The target, ferrous iron transport protein A from Bacteroidota: MNIRSVADLTPGESGIINGFMDDALSLKLLEMGCLPGQPIKFNFAAPFGDPICVSVAGYNLSLRLDEAITISIQ

The starting design, a minibinder of 93 residues: SLIRRIRRLLRRALRKARKVAVKDPQVDMVKMIVIMAILSADLFPEKVTKKEMVRKLKEALKKAKDEAGDNPGADPAIEILKNLINEVKKQHD

Co-folded model of the target and the binder:
């Protein structure tokens, strides 16, 4: 089974948040606006690939890759 | 050591960048570009050469300048990154 995460998005690509793969991080990510059903767009990566900038819930958010990999997308 | 000196420069620049005043979305994005670049470099200083770090920080500087256009509110964030690049270039083994 191949599950895509936010970390698999490429620049300019959008996905729809499906859920979370890490229960410990899920509350933090929900509070930051990363809700199931929300579109999330990859804007750009930092120079060494971590963190990344995404658009979600009408604003820009910086995510570490170890956070982004835990957010599944459709 | 070289790594410790570079890390000190990165963390000083990060503290300065976090204090940049933001009153419009364009400046906010420039600040984010600058902060993300510094954080990214601080995560991996022992895995890259000084030359590669300077090259990558210069890429981020170009992105920040492109985002800023001619908005003077972005100048403080851009100057922090410019100064950081120059300080990293001065470091010797």
């Amino acid at each position: 089974m191949n599950i895509r995460s936010v970390a698999d998005l490429t620049p300019g690509e959008s996905g729809i948040i499906n859920g979370f793969m890490d229960d410990a991080l899920s509350l933090k990510l929900l509070e930051m606006g990363c809700l199931p059903g929300q579109p999330i767009k990859f804007n750009f990566a930092a120079p060494f690939g971590d963190p990344i900038c995404v658009s979600v819930a009408g604003y820009n958010l910086s995510l570490r890759l170890d956070e982004a990999i835990t957010i599944s997308i459709q | 050591s070289l790594i410790r000196r570079i890390r000190r420069l990165l963390r000083r620049a990060l503290r300065k960048a976090r204090k940049v005043a933001v009153k419009d979305p364009q400046v906010d994005m420039v600040k984010m570009i600058v902060i993300m670049a510094i954080l990214s470099a601080d995560l991996f200083p022992e895995k890259v050469t000084k030359k590669e770090m300077v090259r990558k920080l210069k890429e981020a500087l170009k992105k920040a300048k492109d985002e800023a256009g001619d908005n003077p509110g972005a100048d403080p964030a851009i100057e922090i990154l410019k100064n950081l690049i120059n300080e990293v270039k001065k470091q010797h083994d």

The site on the target had two parts. Strands carrying F44, I52, C53, N60 and S62 offered a hydrophobic patch with polar neighbours, while the adjoining loop, A46 to P51, offered two prolines, the ring of F48 and backbone groups available for hydrogen bonding. The binder laid helix 2 across both parts, with support from helix 3. Both chains had an F44, so target residues are labelled as such below, and all replacements belong to the binder.

All structures and binding effects here were computed, not measured. Each mutant was built on, and compared with, the best design so far, called the parent.

The first mutant was M36L+L39Y+K56W. In helix 2, M36 lay against target F44, A46, P51, I52, C53 and S62, and L39 grazed target P51. In helix 3, K56 rested on target P47 and F48. The mutant was predicted to bind far worse. Y39 and W56 met the same partners as before, but L36 reached only target F44, P51 and C53. Among other shifts, binder S40 lost its hydrogen bond to the backbone of target F48. The bulky new rings may have disturbed the fit against the loop.

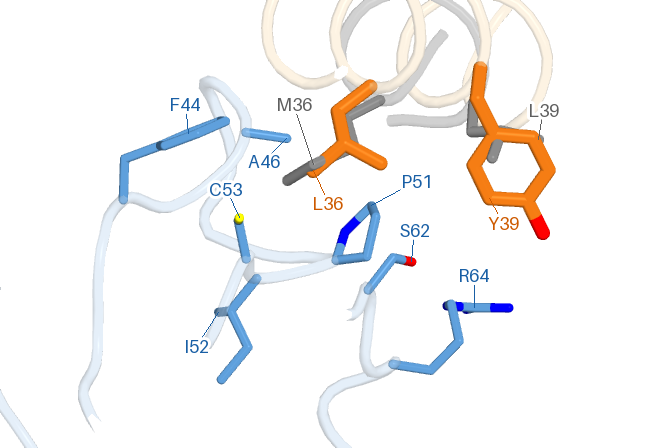
M36L and L39Y near target F44, P51 and C53, with old side chains gray, new ones orange and target residues blue. Throughout, dashed lines are the polar contacts of just the one model drawn; the text follows the consensus of the predictions, so the two can differ.

M36L was then made alone, at the position spanning the target's strands and loop. It was predicted to bind better and became the parent. Leucine kept all of methionine's partners except target S62. Binder D28 gained a hydrogen bond to target N60 as M29 left that residue, and binder L39 settled onto target P51. Leucine is less flexible than methionine and may have filled this hydrophobic space at a lower entropic cost. The earlier loss therefore probably involved L39Y, K56W or both.

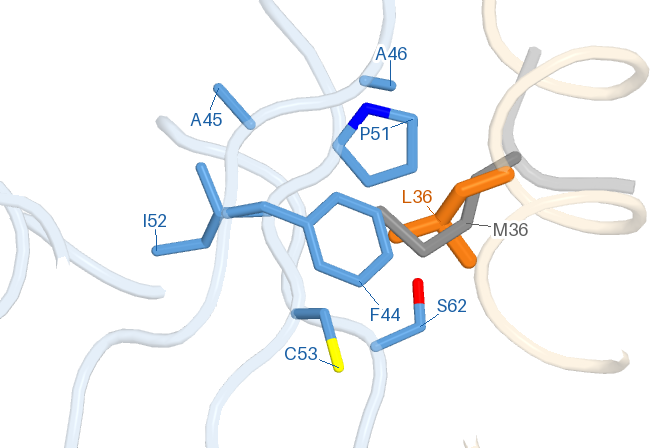
M36L among target F44, A46, P51, I52, C53 and S62.

D28N+M29G+S40L changed three helix 2 residues. D28 hydrogen-bonded to target N60, M29 touched target N43 and F44, and S40 sat by target A46 while bonding to the backbone of target F48 and D50. Predicted binding was far worse, and the binder could not be placed reliably. Leucine has no hydroxyl to make serine's bonds, and glycine both removes packing and loosens a helix, so either could have contributed.

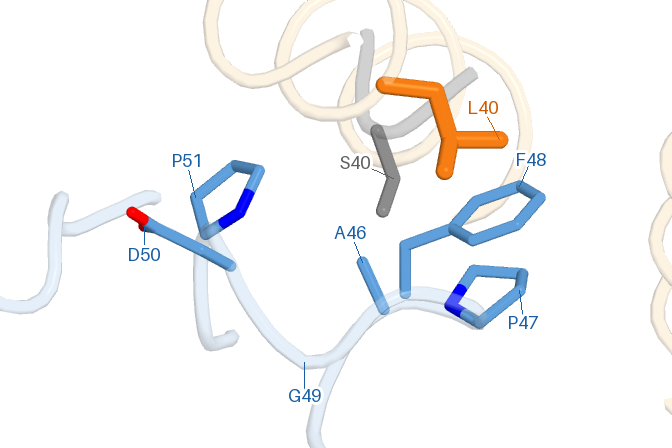
S40L, overlaid on the parent's pose, beside the target loop from A46 to P51.

In helix 3, M53F+A60E replaced residues that only brushed target F48 and P47, respectively. This pair was predicted to bind worse. F53 now lay against target P47 and F48, and E60 against target F44, but S40 and K56 lost their packing with target F48, and D28 its bond to target N60. The added contacts seem to have come at the expense of existing ones.

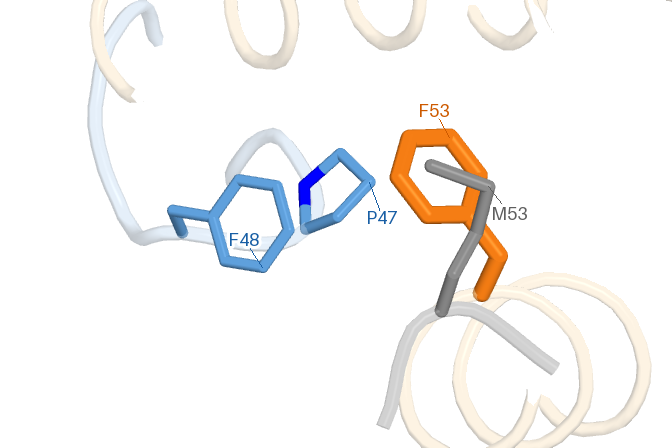
M53F near target P47 and F48, with the parent overlaid on the mutant's pose.

I3V+L39E paired a helix 1 position that had no regular target partner with the leucine resting on target P51. The mutant was predicted to bind better, and both replacements were carried forward. E39 still touched target P51 and added a hydrogen bond to target S62, which binder L36 now reached too. Glutamate can lay its methylene groups on a proline while its carboxylate accepts a bond from serine. That makes L39E the likelier cause, although it was not tested alone.

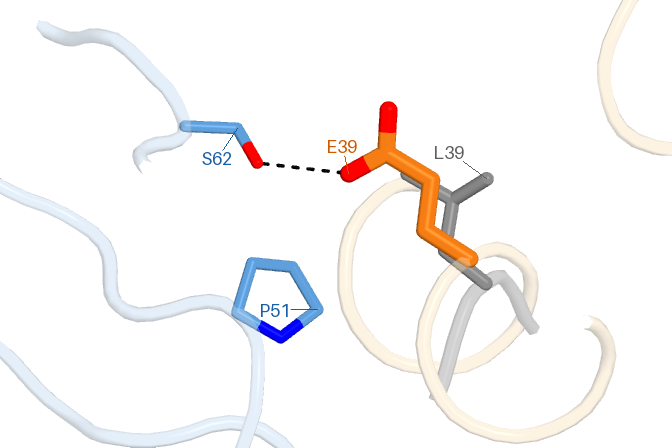
L39E beside target P51 and S62.

Next came D28P+A37K+F44P. D28 bonded to target N60, A37 faced target P47, and binder F44 lay on target F48 and D50. The result was predicted to bind far worse, with no dependable model of the complex. Proline lacks the amide hydrogen used in helical hydrogen bonds, so helix 2 may have been distorted, and lysine may have been too large for alanine's place.

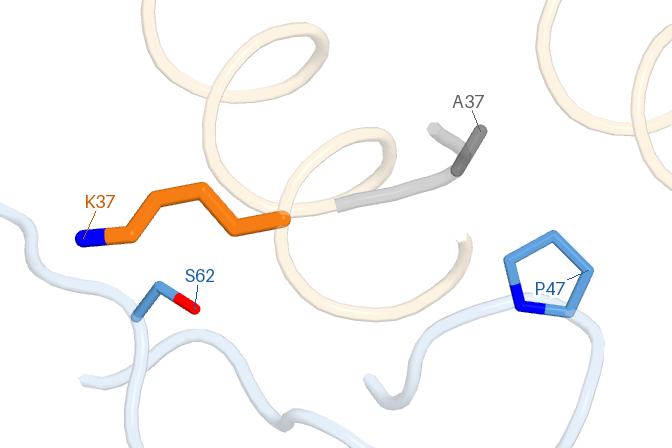
A37K, overlaid on the parent's pose, with target P47 and S62.

A21K altered a binder loop residue with no lasting target contact. Predicted binding stayed about the same, and the parent was kept. The lysine found no partner on the target either, which probably explains the indifference.

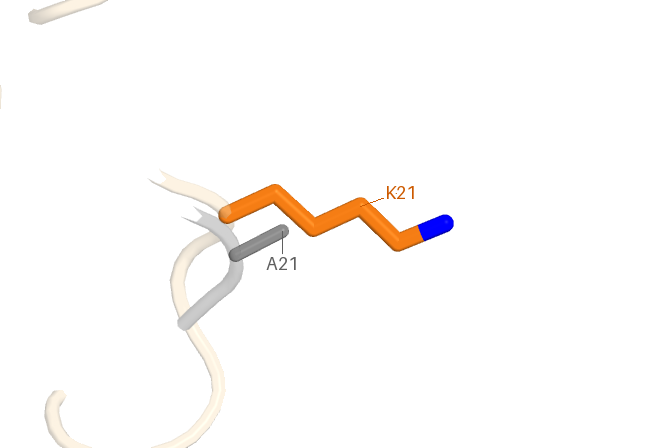
A21K, with no target residue near enough to draw.

P72K, in helix 4, also replaced a residue outside the interface. It was predicted to bind about as well as the parent and was not adopted. K72 likewise seemed too remote to engage the target.

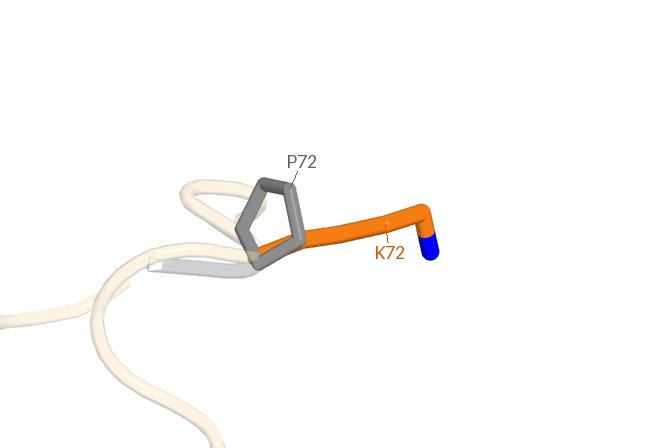
P72K, with no target residue within drawing range.

In D28P+F44L+K63N, the old residues were the aspartate bonded to target N60, the phenylalanine on target F48 and D50, and a helix 3 lysine lying on target F44. This combination was predicted to bind far worse. P28 scarcely reached target N60, L44 kept target F48 but lost D50, and N63 made no consistent contact. All three positions gave something up, so the cost may have been shared.

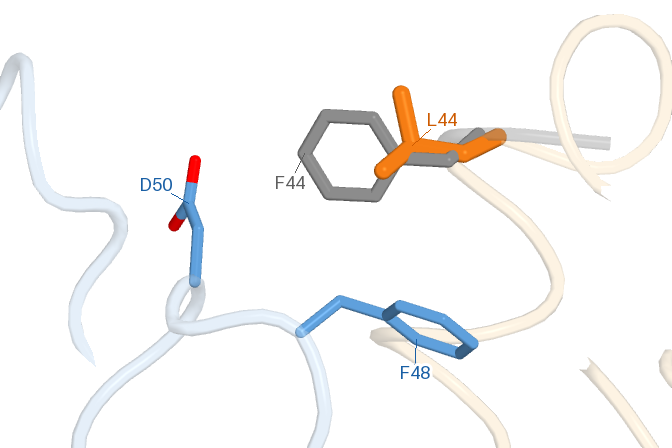
Binder F44L beside target F48 and D50.

I33P+E39L+A41G lay wholly within helix 2. I33 touched target F44, E39 engaged target P51 and S62, and A41 just reached target F48. Binding was predicted to be far worse, and no trustworthy arrangement emerged. A mid-helix proline and a flexible glycine could both have weakened the helix, while leucine could not bond to target S62.

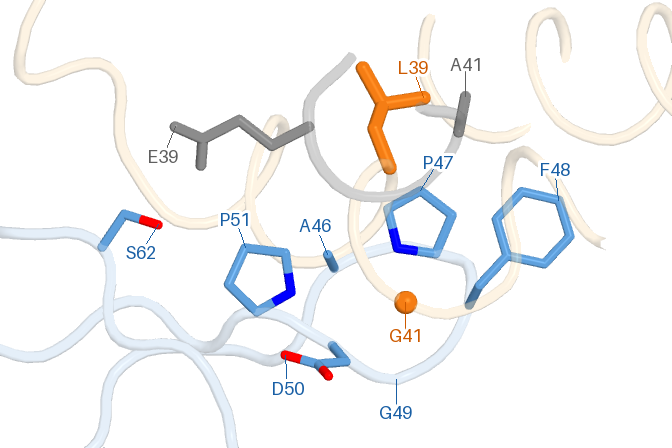
E39L and A41G, overlaid on the parent's pose, near target A46 to P51 and S62.

K16L+E39L+A41G repeated two of those replacements alongside one at K16, a helix 1 residue with no steady hold on the target. It too was predicted to bind far worse, with its placement uncertain. The proline was thus not needed for a large loss. Since earlier parents had docked with L39, losing glutamate's bond was probably not the whole story, and A41G or K16L may have unsettled the fold.

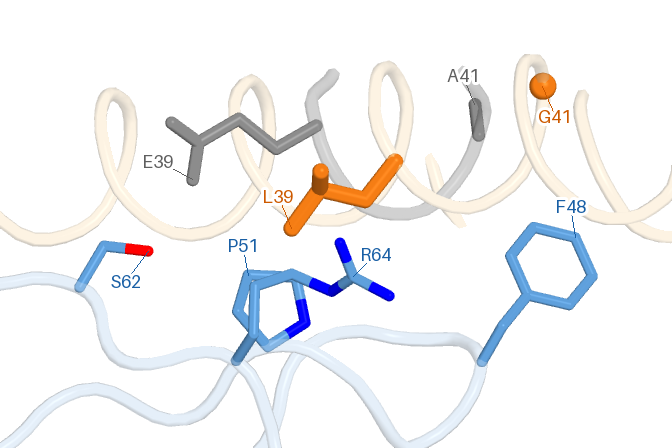
E39L and A41G, overlaid on the parent's pose, with target F48, P51, S62 and R64.

P45I+E52R+P72K replaced two prolines that had no regular target contact, one in a loop and one in helix 4, and a helix 3 glutamate that grazed target F48. Predicted to bind better, it became the parent with all three replacements. R52 lay against target F48, while I45 and K72 stayed off the target. Binder S40 stopped packing against target F48 but kept its hydrogen bonds. Arginine's flat, positive end suits an aromatic ring, which may explain the gain. P72K alone had made little difference, but a contribution from P45I could not be excluded.

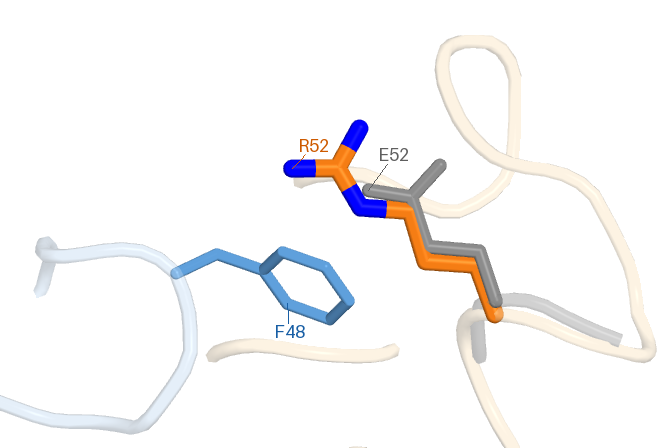
E52R next to target F48.

L36Y+S40M+K56L took in the leucine on the hydrophobic patch, the serine bonded to the target loop, and the lysine on target P47 and F48. The mutant was predicted to bind far worse, and its contacts could not be assigned with confidence. Tyrosine and methionine may have overfilled close-fitting spaces, and methionine could not replace serine's hydroxyl.

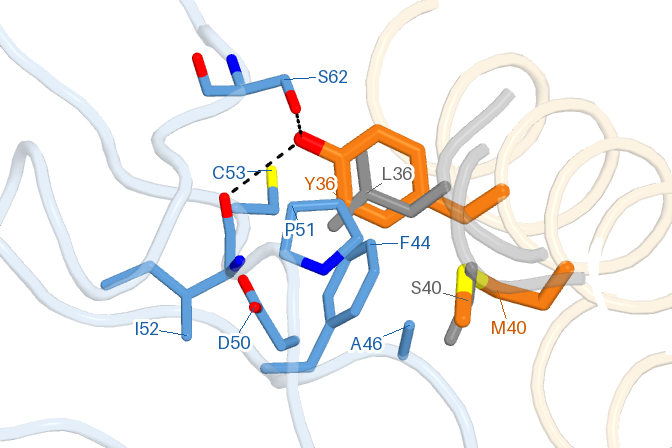
L36Y and S40M with target F44, A46, D50, P51 and C53.

S40I+V48M+M53I surrounded target F48. Binder S40 bonded to its backbone, the loop residue V48 leaned on it, and M53 touched it lightly. Far worse binding was predicted, without a well-defined complex. As with leucine and methionine at binder position 40, a larger nonpolar side chain may have pushed the target loop away, though none of these was tested singly.

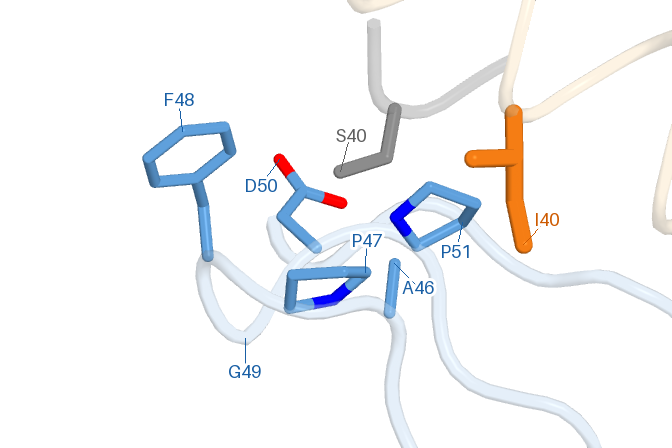
S40I beside the target loop from A46 to P51.

L36R+A37G+F44V changed the central leucine, the alanine against target P47, and the ring on target F48 and D50. This mutant was predicted to bind far worse and gave no reliable docking geometry. Burying arginine's charge in the hydrophobic patch was a plausible cause, as was the reduced packing surface of glycine and valine.

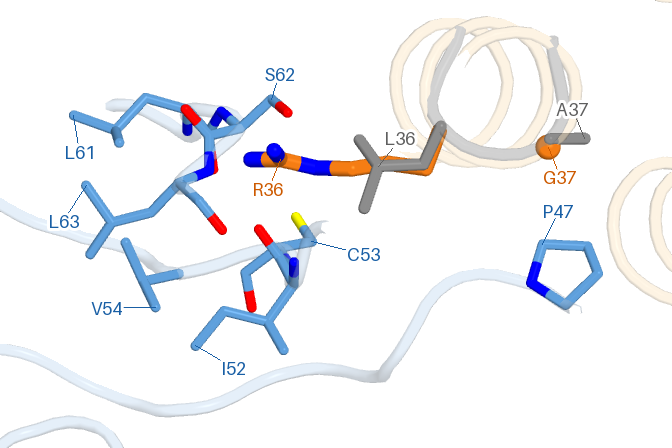
L36R and A37G, overlaid on the parent's pose, near target P47, I52, C53 and S62.

M32Y replaced a helix 2 methionine lying across target C53, N60, L61 and S62. Predicted binding was essentially unchanged, so methionine stayed. Tyrosine kept the first three partners and bonded to the backbone of target N60, but lost target S62. The position evidently had room for a ring, and the gain and loss may have cancelled.

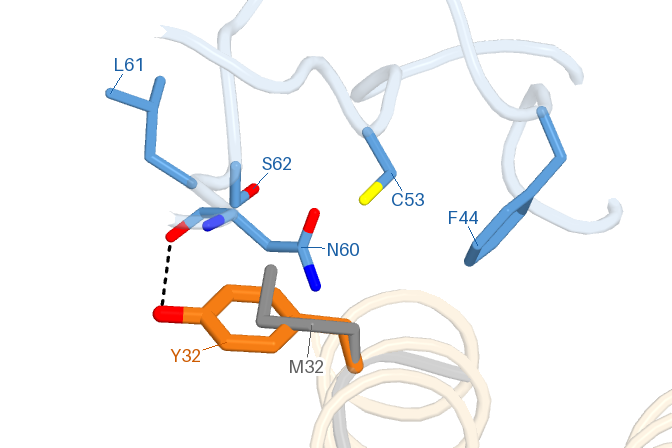
M32Y with target F44, C53, N60, L61 and S62.

L36Q+E39P altered the leucine on the hydrophobic patch and the glutamate bonded to target S62. The pair was predicted to bind far worse, leaving the binder's position unresolved. Glutamine would have put a polar amide in a nonpolar setting, and proline probably disrupted the helix as well as removing the bond.

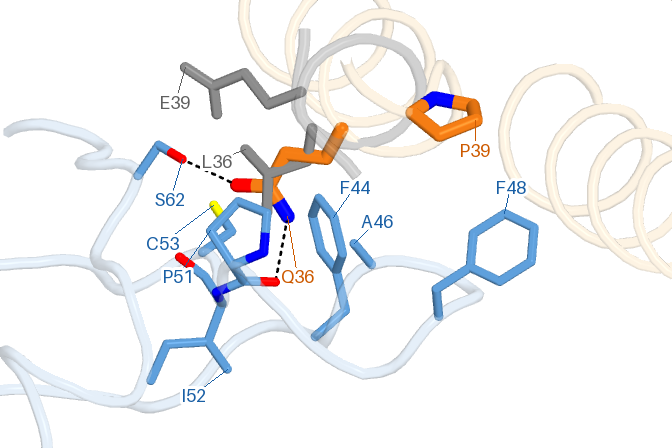
L36Q and E39P near target F44, P51, C53 and S62.

The best design overall carried I3V+M36L+L39E+P45I+E52R+P72K. It was predicted to bind far better than the starting design, and its interface was modelled with confidence.

Its sequence: SLVRRIRRLLRRALRKARKVAVKDPQVDMVKMIVILAIESADLFIEKVTKKRMVRKLKEALKKAKDEAGDNKGADPAIEILKNLINEVKKQHD

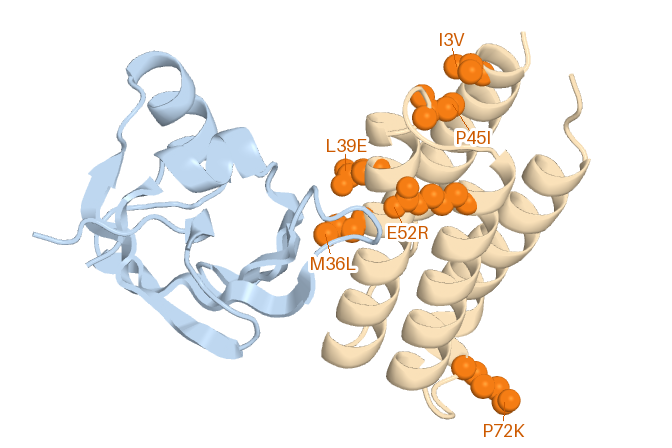
The whole final complex, with the target pale blue, the binder pale orange and side chains that differ from the start as orange spheres.

Against this target, the predictions favored an intact helix 2 spanning strands and loop. At its centre they preferred leucine to methionine at binder position 36, the only improvement traced to a single replacement. Around it, binder M29, I33 and K63 covered target F44, and position 32 accepted methionine or tyrosine. The favored polar side chains each had a partner: D28 with target N60, E39 with target S62, and the small S40 with the backbone of target F48 and D50. A compact A37 faced target P47, L43 met target D50 and R64, and binder F44, V48, R52 and K56 surrounded target F48 with hydrophobic and long, positive side chains.

The warnings are less certain, because every loss came from combined replacements. The predictions disfavored mutants with proline or glycine in helix 2, a large nonpolar residue at position 40, a polar, charged or aromatic residue at 36, or a smaller side chain in place of binder F44.